# Antibody substitutions against an HSR domain-containing protein

The surface covered by this antibody Fv lay across helices and neighboring loops of an HSR domain-containing protein from placental mammals (Eutheria), mixing charged side chains with nonpolar ones. All structures and binding effects described here were predicted by computation, and none was measured.

Target: MFSIGQNKKISHEALLNHFKENKVEIANAITKPFPFLESLRDRSFITEDIYNKSQEAHRNLIPVEKVAYDVLCCLEKTFDRSLLQVLFSRVHLKEYPALIHSDKKLAPHKESRSHKNPPSTEARPACGRARQ

Starting design: VH: EVQLQESGPSLVKPSQTLSLTCSVTGDSIDDDVWSWIRKFPGNKLEYMGYILDSGSTYYHPSLKSRISITRDTSKNQYYLQLNSVTTEDTATYYCARQGEMYWGQGTSVTVSS VL: DIVLTQSPATLSVTPGDSVSLSCRASQSISKELHWYQQKSHESPRLLIKYASQSLSGIPSRFSGSGSGTDFTLSINSVETEDFGMYFCQQTYESPVTFGGGTKLEIK

This is the structural model for those sequences.
Amino acid sequence: MFSIGQNKKISHEALLNHFKENKVEIANAITKPFPFLESLRDRSFITEDIYNKSQEAHRNLIPVEKVAYDVLCCLEKTFDRSLLQVLFSRVHLKEYPALIHSDKKLAPHKESRSHKNPPSTEARPACGRARQ
Amino acid sequence: EVQLQESGPSLVKPSQTLSLTCSVTGDSIDDDVWSWIRKFPGNKLEYMGYILDSGSTYYHPSLKSRISITRDTSKNQYYLQLNSVTTEDTATYYCARQGEMYWGQGTSVTVSS
Amino acid sequence: DIVLTQSPATLSVTPGDSVSLSCRASQSISKELHWYQQKSHESPRLLIKYASQSLSGIPSRFSGSGSGTDFTLSINSVETEDFGMYFCQQTYESPVTFGGGTKLEIK
């Protein structure tokens, strides 16, 4: 369940710009790969290819914050507001407490959709797919 | 071949700012991750922080209030600034490229009155 | 922060001996433990990554093992150029941390 309590109507473009402005702060909070990469892959926000490349980069001693930043840059290209609900999920806030600062900055722009039926529409583009 | 060379003062007085330069040849600092690591007397190593290809920085929490890492891509150099030094900051300072773990030769810095 | 404890602090051996150096982590770090060698007046050199993965250019007498919290670097038949400091490093969780080192010296 997403815990967004705002009734503000924010355009996609404005929300994307706020996400762009906060990528470094979000990445800095990601202190280990699990569950960040798995949550994004399991919910189809990143492809298996991006997941594997990110794990390989970490195995080759690229700092986890850099790996996370690169994933966020990829997610920016396919940005959908439902991403924020995964990024600031209860599991992530527990594992990455520093995310609370970014969650607070983006909270006025999050949207709760009690009647939204995402499965009835085409799946959102995952980061790492070639554009059609 | 990638080469990293540290330069800066070998002696700094307490409460002053330590400023070091890493000069990089054989690679561009626009790629990869560039870090500062120091080795204390007694052989303890500390990962101080790094600068990303985007220019963004990450710092060890214990140093966050007094460390700054910056770069000048036109000179292919990046820099360490450590404010308000004490004798506990006496160490050999290394710059390093993360991707293949290339290290500079190290520069010894003593903080003393 | 994840603390890495290396033992022994100093290991005195004769060339030709085989030795094992220990690194213990304060919590499980899976296999994200790396070994470095630093000889006098030189920069550190990566010997083993991810607990046991060999690197091109590193003599085969160096090998690593372990997972979780207990890790070992083994040197088969120590050579005179092997004397120096050995450090472990973890990259499992930020901040990246190093062990206190083991000095390998001639007996």
């Amino acid at each position: 369940m997403f815990s967004i309590g705002q009734n503000k109507k924010i355009s996609h473009e404005a929300l994307l710009n706020h996400f762009k402005e906060n990528k470094v702060e979000i990445a800095n909070a990601i202190t280990k790969p699990f569950p960040f990469l798995e949550s994004l892959r399991d919910r189809s926000f990143i492809t298996e290819d991006i997941y594997n490349k990110s794990q390989e980069a970490h195995r080759n001693l690229i700092p986890v914050e850099k790996v996370a930043y690169d994933v966020l840059c990829c997610l920016e290209k396919t940005f959908d507001r439902s991403l924020l609900q995964v990024l600031f999920s209860r599991v992530h806030l527990k594992e990455y407490p520093a995310l609370i600062h970014s969650d607070k900055k983006l909270a006025p722009h999050k949207e709760s959709r009690s009647h939204k039926n995402p499965p009835s529409t085409e799946a959102r583009p995952a980061c790492g797919r070639a554009r059609q | 071949e990638v080469q990293l060379q540290e330069s800066g003062p070998s002696l700094v007085k307490p409460s002053q700012t330590l400023s070091l330069t890493c000069s990089v040849t054989g690679d561009s600092i626009d790629d990869d991750v560039w870090s500062w690591i120091r080795k204390f007397p007694g052989n303890k190593l500390e990962y101080m922080g790094y600068i990303l290809d985007s220019g963004s920085t990450y710092y060890h929490p214990s140093l966050k209030s007094r460390i700054s890492i910056t770069r000048d891509t036109s000179k292919n150099q990046y820099y360490l600034q450590l404010n308000s030094v004490t004798t506990e900051d006496t160490a050999t300072y290394y710059c390093a490229r993360q991707g293949e773990m290339y290290w500079g030769q190290g520069t010894s810095v003593t903080v003393s009155s | 922060d994840i603390v890495l404890t290396q033992s022994p602090a100093t290991l005195s051996v004769t060339p030709g001996d085989s030795v094992s150096l220990s690194c213990r982590a304060s919590q499980s770090i899976s296999k994200e433990l790396h070994w470095y060698q630093q000889k006098s007046h030189e920069s550190p050199r990566l010997l083993i990554k991810y607990a046991s993965q060999s690197l091109s250019g590193i003599p085969s007498r160096f090998s690593g093992s372990g997972s979780g919290t207990d890790f070992t670097l083994s040197i088969n038949s120590v050579e005179t150029e092997d004397f120096g400091m050995y450090f472990c490093q973890q990259t499992y969780e930020s901040p990246v941390t190093f062990g206190g080192g083991t000095k390998l010296e001639i007996k």

HC and LC mark the antibody's heavy and light chains, each numbered sequentially, and residues without a prefix belong to the target. Each trial was built on and compared with the template, the best design up to that point.

## HC Ser56Val/LC Thr91Lys/LC Ser94Asp

HC Ser56 in CDR-H2 rested against Val24. In CDR-L3, the backbone of LC Thr91 hydrogen-bonded to His58, while LC Ser94 bonded to Glu65 and, backbone to backbone, to Thr31. Where these substitutions were made, predicted affinity fell steeply. No reliable pose emerged. An aspartate facing Glu65 may have been repelled, though any of the three could have been responsible.

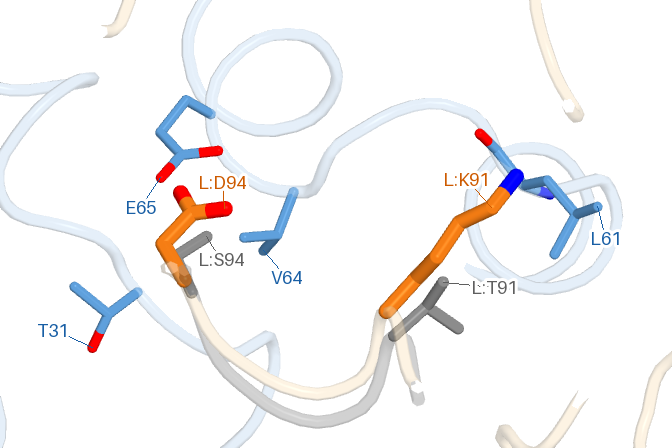
LC Ser94Asp and LC Thr91Lys with Thr31, Leu61, Val64 and Glu65, showing old side chains in gray, new ones in orange and target residues in blue. Throughout, dashed lines are the polar contacts of just the one model drawn; the discussion ignores those that don't recur across predictions.

## HC Tyr50Asp/LC Tyr50Ala/LC Tyr92Pro

HC Tyr50 lay against Pro63 and hydrogen-bonded to Glu65. LC Tyr50 in CDR-L2 leaned on Arg59 and bonded to the His58 and Arg59 backbone, while LC Tyr92 grazed Thr31, Lys32 and Pro33. In terms of predicted binding, this trial was a large step backward. The complex could not be modeled with confidence, perhaps because so much aromatic surface went at once.

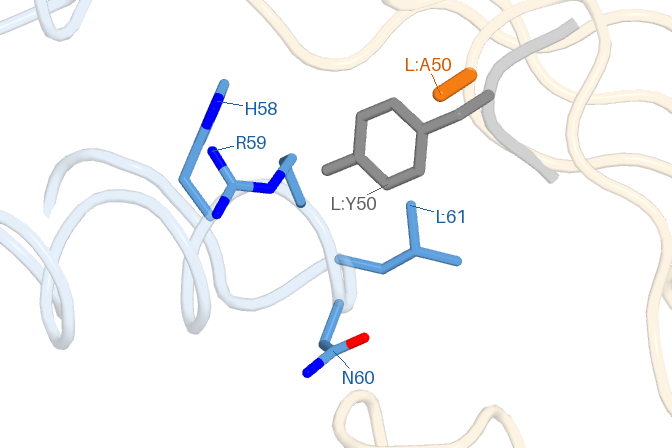
LC Tyr50Ala with His58, Arg59, Asn60 and Leu61.

## HC Tyr58Phe/LC Ser54Leu

HC Tyr58 in CDR-H2 covered Ala27, Asn28 and Glu65, whereas LC Ser54 in CDR-L2 had no lasting target contact. The pair rendered the binder far more potent in the prediction and became the template.

HC Phe58 kept those neighbors and added Val24, which HC Ser56 released. LC Tyr50 lost its bond to Arg59, and LC Leu54 stayed clear of the target. Shedding the hydroxyl may have suited the ring to a partly nonpolar patch, but neither substitution was tested alone.

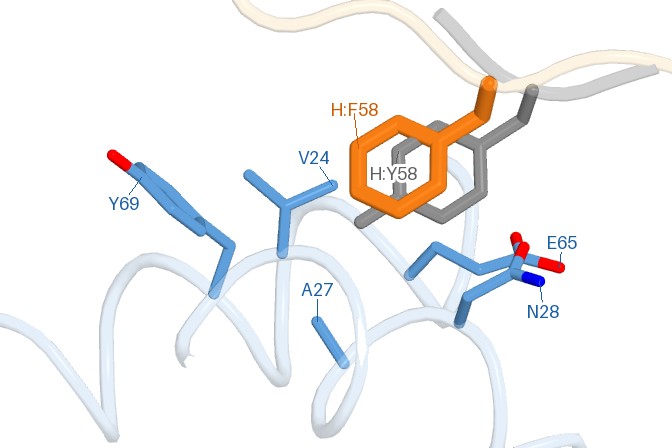
HC Tyr58Phe with Val24, Ala27, Asn28, Glu65 and Tyr69.

## HC Phe58Tyr/LC Tyr92Glu/LC Glu93Asp

HC Phe58 sat on the patch just described, LC Tyr92 now lay against Lys32, and LC Glu93 brushed Thr31 and Lys32. With these substitutions, computed affinity dropped sharply. No dependable pose remained. The restored hydroxyl and the loss of the ring beside Lys32 were both plausible causes.

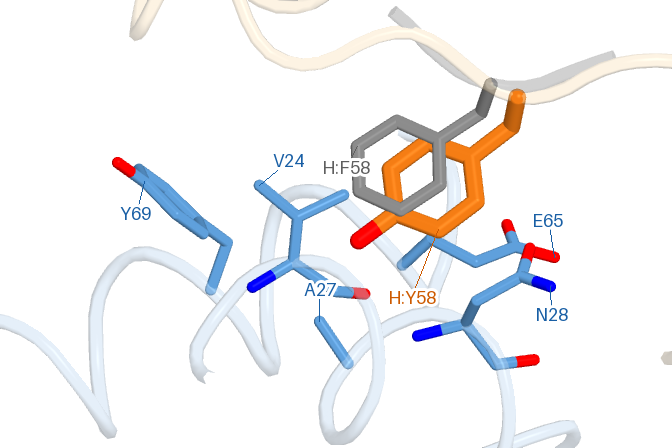
HC Phe58Tyr with Val24, Ala27, Asn28, Glu65 and Tyr69.

## LC Lys49Asp

LC Lys49, a framework residue, hydrogen-bonded to Asn60. For modeled binding, reversing its charge was a major setback. The antibody adopted a different pose, with the aspartate only skimming Asn7. A short carboxylate probably could not replace the lysine's long reach and hydrogen-bond donor.

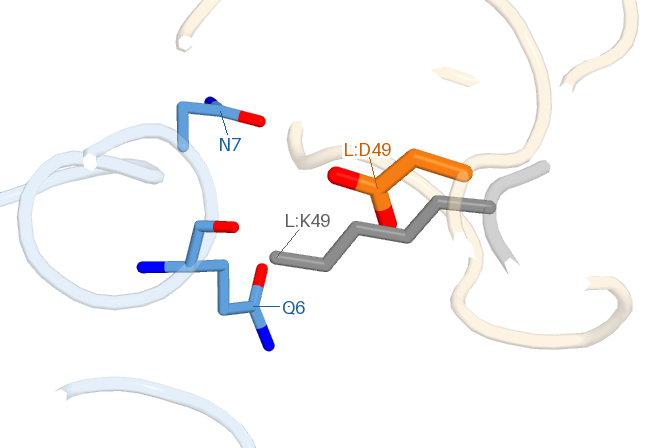
LC Lys49Asp with Gln6 and Asn7.

## HC Leu52Phe

HC Leu52 in CDR-H2 touched Lys66 and Tyr69. The substitution made the binder more potent by prediction and was carried forward. Phenylalanine retained both contacts and extended to Glu65, although HC Tyr50 lost its hydrogen bond there. The broader ring likely covered more of this helix face, including the nonpolar stems of its charged residues.

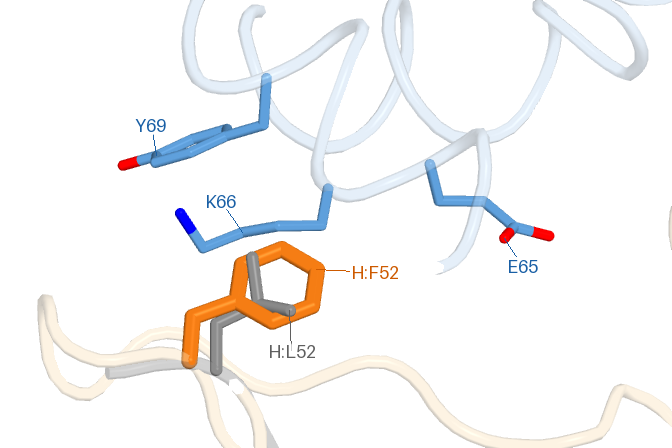
HC Leu52Phe with Glu65, Lys66 and Tyr69.

## LC Glu32Pro

LC Glu32 in CDR-L1 hydrogen-bonded to His58. Where proline replaced it, predicted affinity was essentially preserved, and the template stood. Proline made no persistent contact and LC Tyr50 lost its bond to the His58 backbone, while LC Lys49 gained contact with Leu61. The lost bonds may have been worth little, or the new contact may have offset them.

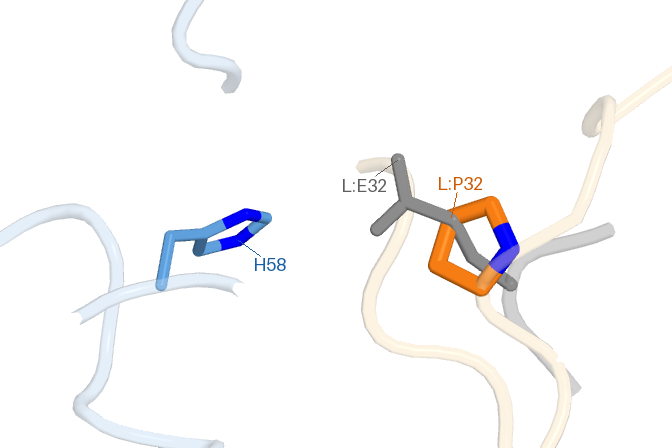
LC Glu32Pro with His58.

## HC Ser54Trp

HC Ser54 in CDR-H2 made only glancing contact with Tyr69. In terms of computed binding, tryptophan was a long step back from the template. It yielded no trustworthy pose, suggesting that the bulky indole crowded the helix or disturbed its own loop.

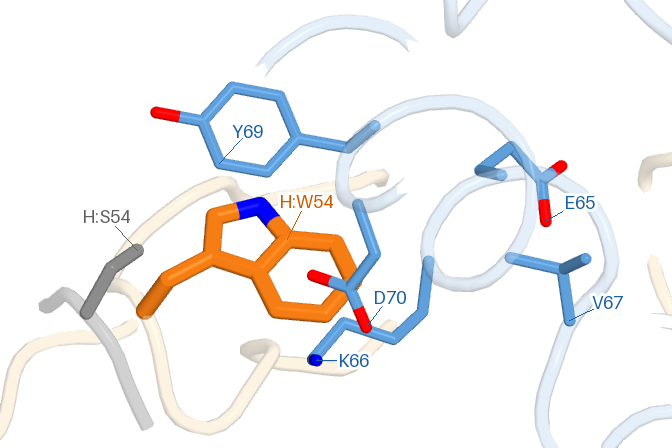
HC Ser54Trp with Glu65, Lys66, Val67, Tyr69 and Asp70.

## HC Phe58Gln/LC Tyr50Arg/LC Ser94Asn

In this template, HC Phe58 touched Asn28 and Glu65, LC Tyr50 met Arg59 and the His58 backbone, and LC Ser94 held Thr31 and Glu65. The substitutions left the binder neither more nor less potent in the model and were not kept.

HC Gln58 and LC Asn94 reproduced their predecessors' contacts. LC Arg50 still lay against Arg59 despite their like charges, but neither it nor LC Glu32 bonded to His58. LC Leu46 reached Leu61, and LC Glu93 settled on Lys32 while nearing the similarly charged Glu95. Gains and losses may have canceled.

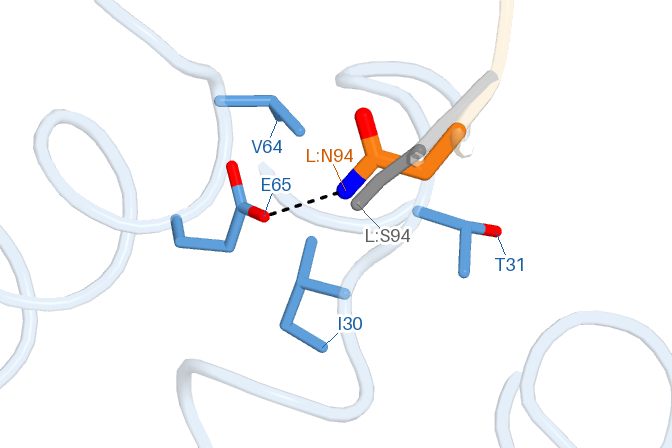
LC Ser94Asn with Ile30, Thr31, Val64 and Glu65.

## HC Asp32His/HC Gln98Asn/LC Tyr92Ser

HC Asp32 in CDR-H1 grazed Ile62, HC Gln98 in CDR-H3 rested on Pro63, and LC Tyr92 met Lys32. With all three replaced, predicted affinity plunged.

The pose shifted: HC His32 bonded to Glu56, HC Asn98 moved to Asn60, and LC Ser92 just reached Glu65. HC Val33 and HC Tyr50 slid from Pro63 to Ile62, with the tyrosine also taking over Lys66 from the valine. The new contacts apparently did not make up for uncovering Pro63.

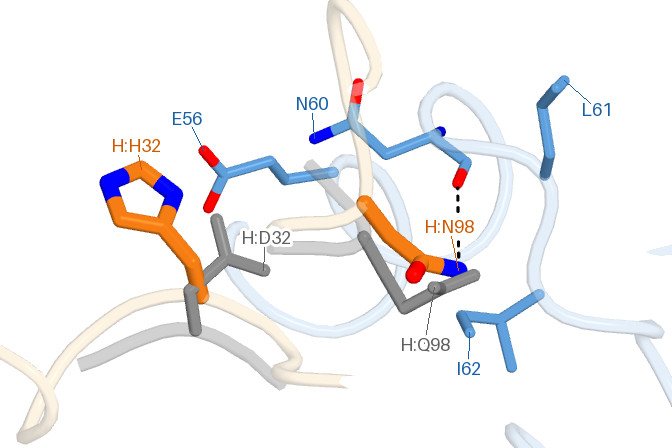
HC Gln98Asn and HC Asp32His with Glu56, Asn60, Leu61 and Ile62.

## HC Asp53Pro/HC Gly99Phe/LC Glu32Gly

HC Asp53 in CDR-H2 formed a salt bridge with Lys66, though it also lay near Asp70. HC Gly99 in CDR-H3 skimmed Asn60 and Ile62, and LC Glu32 bonded to His58. For predicted binding, this combination was far behind the template.

The pose moved, HC Pro53 and LC Gly32 lacked stable contacts, HC Phe99 only brushed Ile62, and LC Tyr50 lost its His58 bond. Since LC Glu32 had been replaceable earlier, the broken salt bridge or added CDR-H3 bulk seemed likelier causes.

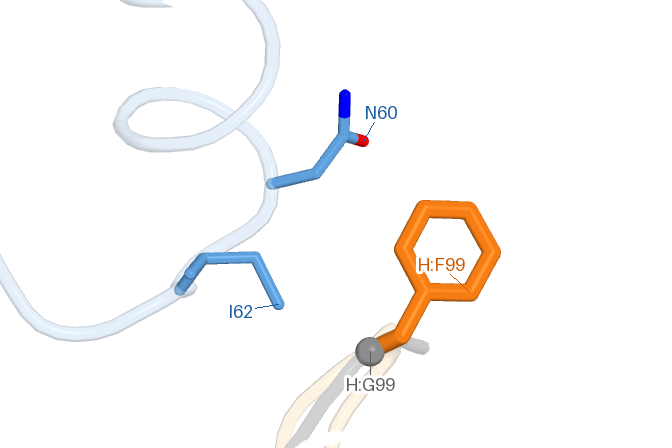
HC Gly99Phe with Asn60 and Ile62.

## LC Tyr92Asn/LC Ser94His

LC Tyr92 leaned on Lys32, and LC Ser94 bonded to Thr31 and Glu65. These substitutions rendered the binder much less potent in the prediction. LC His94 kept those bonds and pressed against Glu65, and LC Tyr50 gained Leu61, but LC Asn92 only grazed Thr31 and Lys32. Losing the ring may have mattered, although the contacts did not fully explain so large a drop.

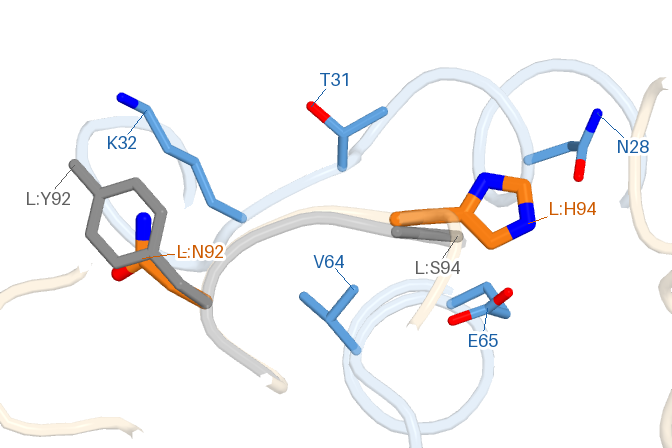
LC Ser94His and LC Tyr92Asn with Asn28, Thr31, Lys32, Val64 and Glu65.

## HC Tyr50Ser

HC Tyr50 in CDR-H2 lay against Pro63. Where serine took its place, modeled affinity declined. The short side chain no longer engaged the target. Because the Glu65 bond had already gone, the cost probably came from losing the favorable contact between aromatic and proline rings.

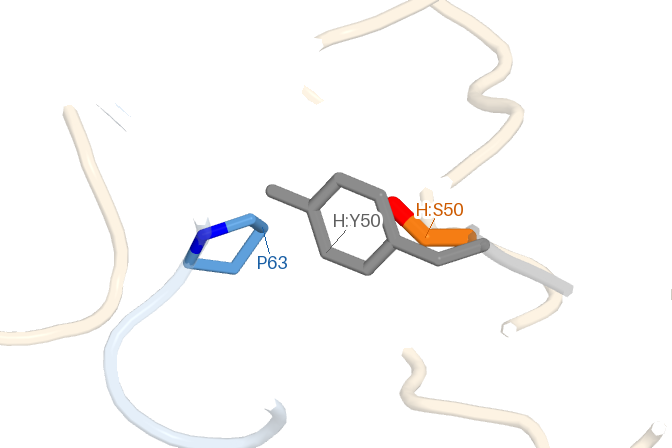
HC Tyr50Ser with Pro63.

## HC Asp32Ser/HC Ser56Pro/LC Gln53Glu

HC Asp32 lightly touched Ile62, HC Ser56 now hydrogen-bonded to Tyr69, and LC Gln53 in CDR-L2 had no consistent partner. In terms of predicted binding, this trial was an improvement and became the template.

HC Pro56 nestled against Val24 and Tyr69, and LC Glu53 formed a salt bridge with Arg59. HC Ser32 still grazed Ile62, while HC Asp53 no longer sat close to Asp70. Both nonpolar contact and better charge pairing could have helped, but their shares were not separated.

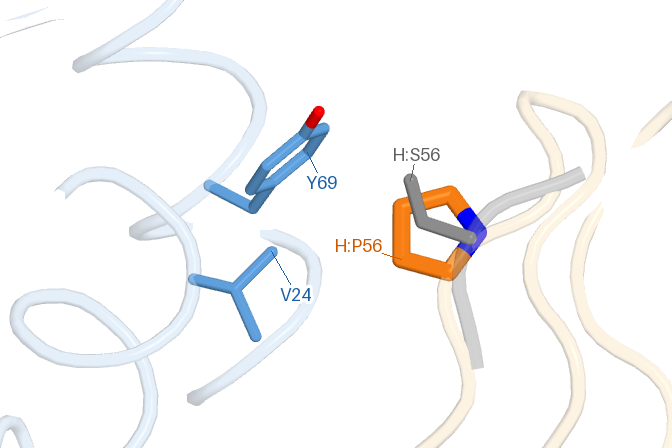
HC Ser56Pro with Val24 and Tyr69.

## The resulting design and the target's preferences

The best design carried HC Asp32Ser/Leu52Phe/Ser56Pro/Tyr58Phe and LC Gln53Glu/Ser54Leu. It had a confidently modeled interface and was predicted to bind far better than the start.

Final design: VH: EVQLQESGPSLVKPSQTLSLTCSVTGDSIDDSVWSWIRKFPGNKLEYMGYIFDSGPTFYHPSLKSRISITRDTSKNQYYLQLNSVTTEDTATYYCARQGEMYWGQGTSVTVSS VL: DIVLTQSPATLSVTPGDSVSLSCRASQSISKELHWYQQKSHESPRLLIKYASELLSGIPSRFSGSGSGTDFTLSINSVETEDFGMYFCQQTYESPVTFGGGTKLEIK

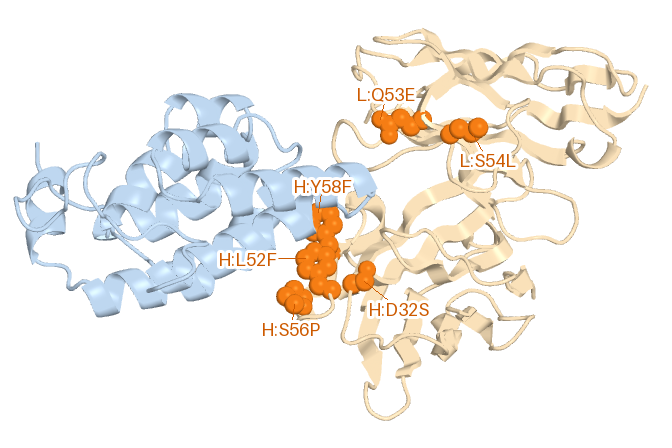
The whole final complex, with the target in pale blue, the binder in pale orange and side chains that differ from the start as orange spheres.

The predictions favored keeping Pro63 covered by HC Val33, HC Gln98 and an aromatic HC Tyr50, with a broad nonpolar ring at HC 52 across Glu65, Lys66 and Tyr69. They also favored LC Lys49 as a hydrogen-bond donor to Asn60. Single substitutions supported the choices at HC 50, HC 52 and LC 49.

On evidence from combinations only, the predictions favored phenylalanine at HC 58 beside Asn28, proline at HC 56 beside Val24, and acidic residues at HC 53 and LC 53 facing Lys66 and Arg59. LC 94 appeared to suit serine or asparagine for bonding to Thr31 and Glu65, whereas the LC 32 bond to His58 seemed dispensable.

The clearest things to avoid, by these predictions, were aspartate at LC 49, tryptophan at HC 54 and a small side chain at HC 50. Every variant that replaced LC Tyr92 also fared much worse, which argued for keeping its ring against Lys32, though that substitution was never made alone.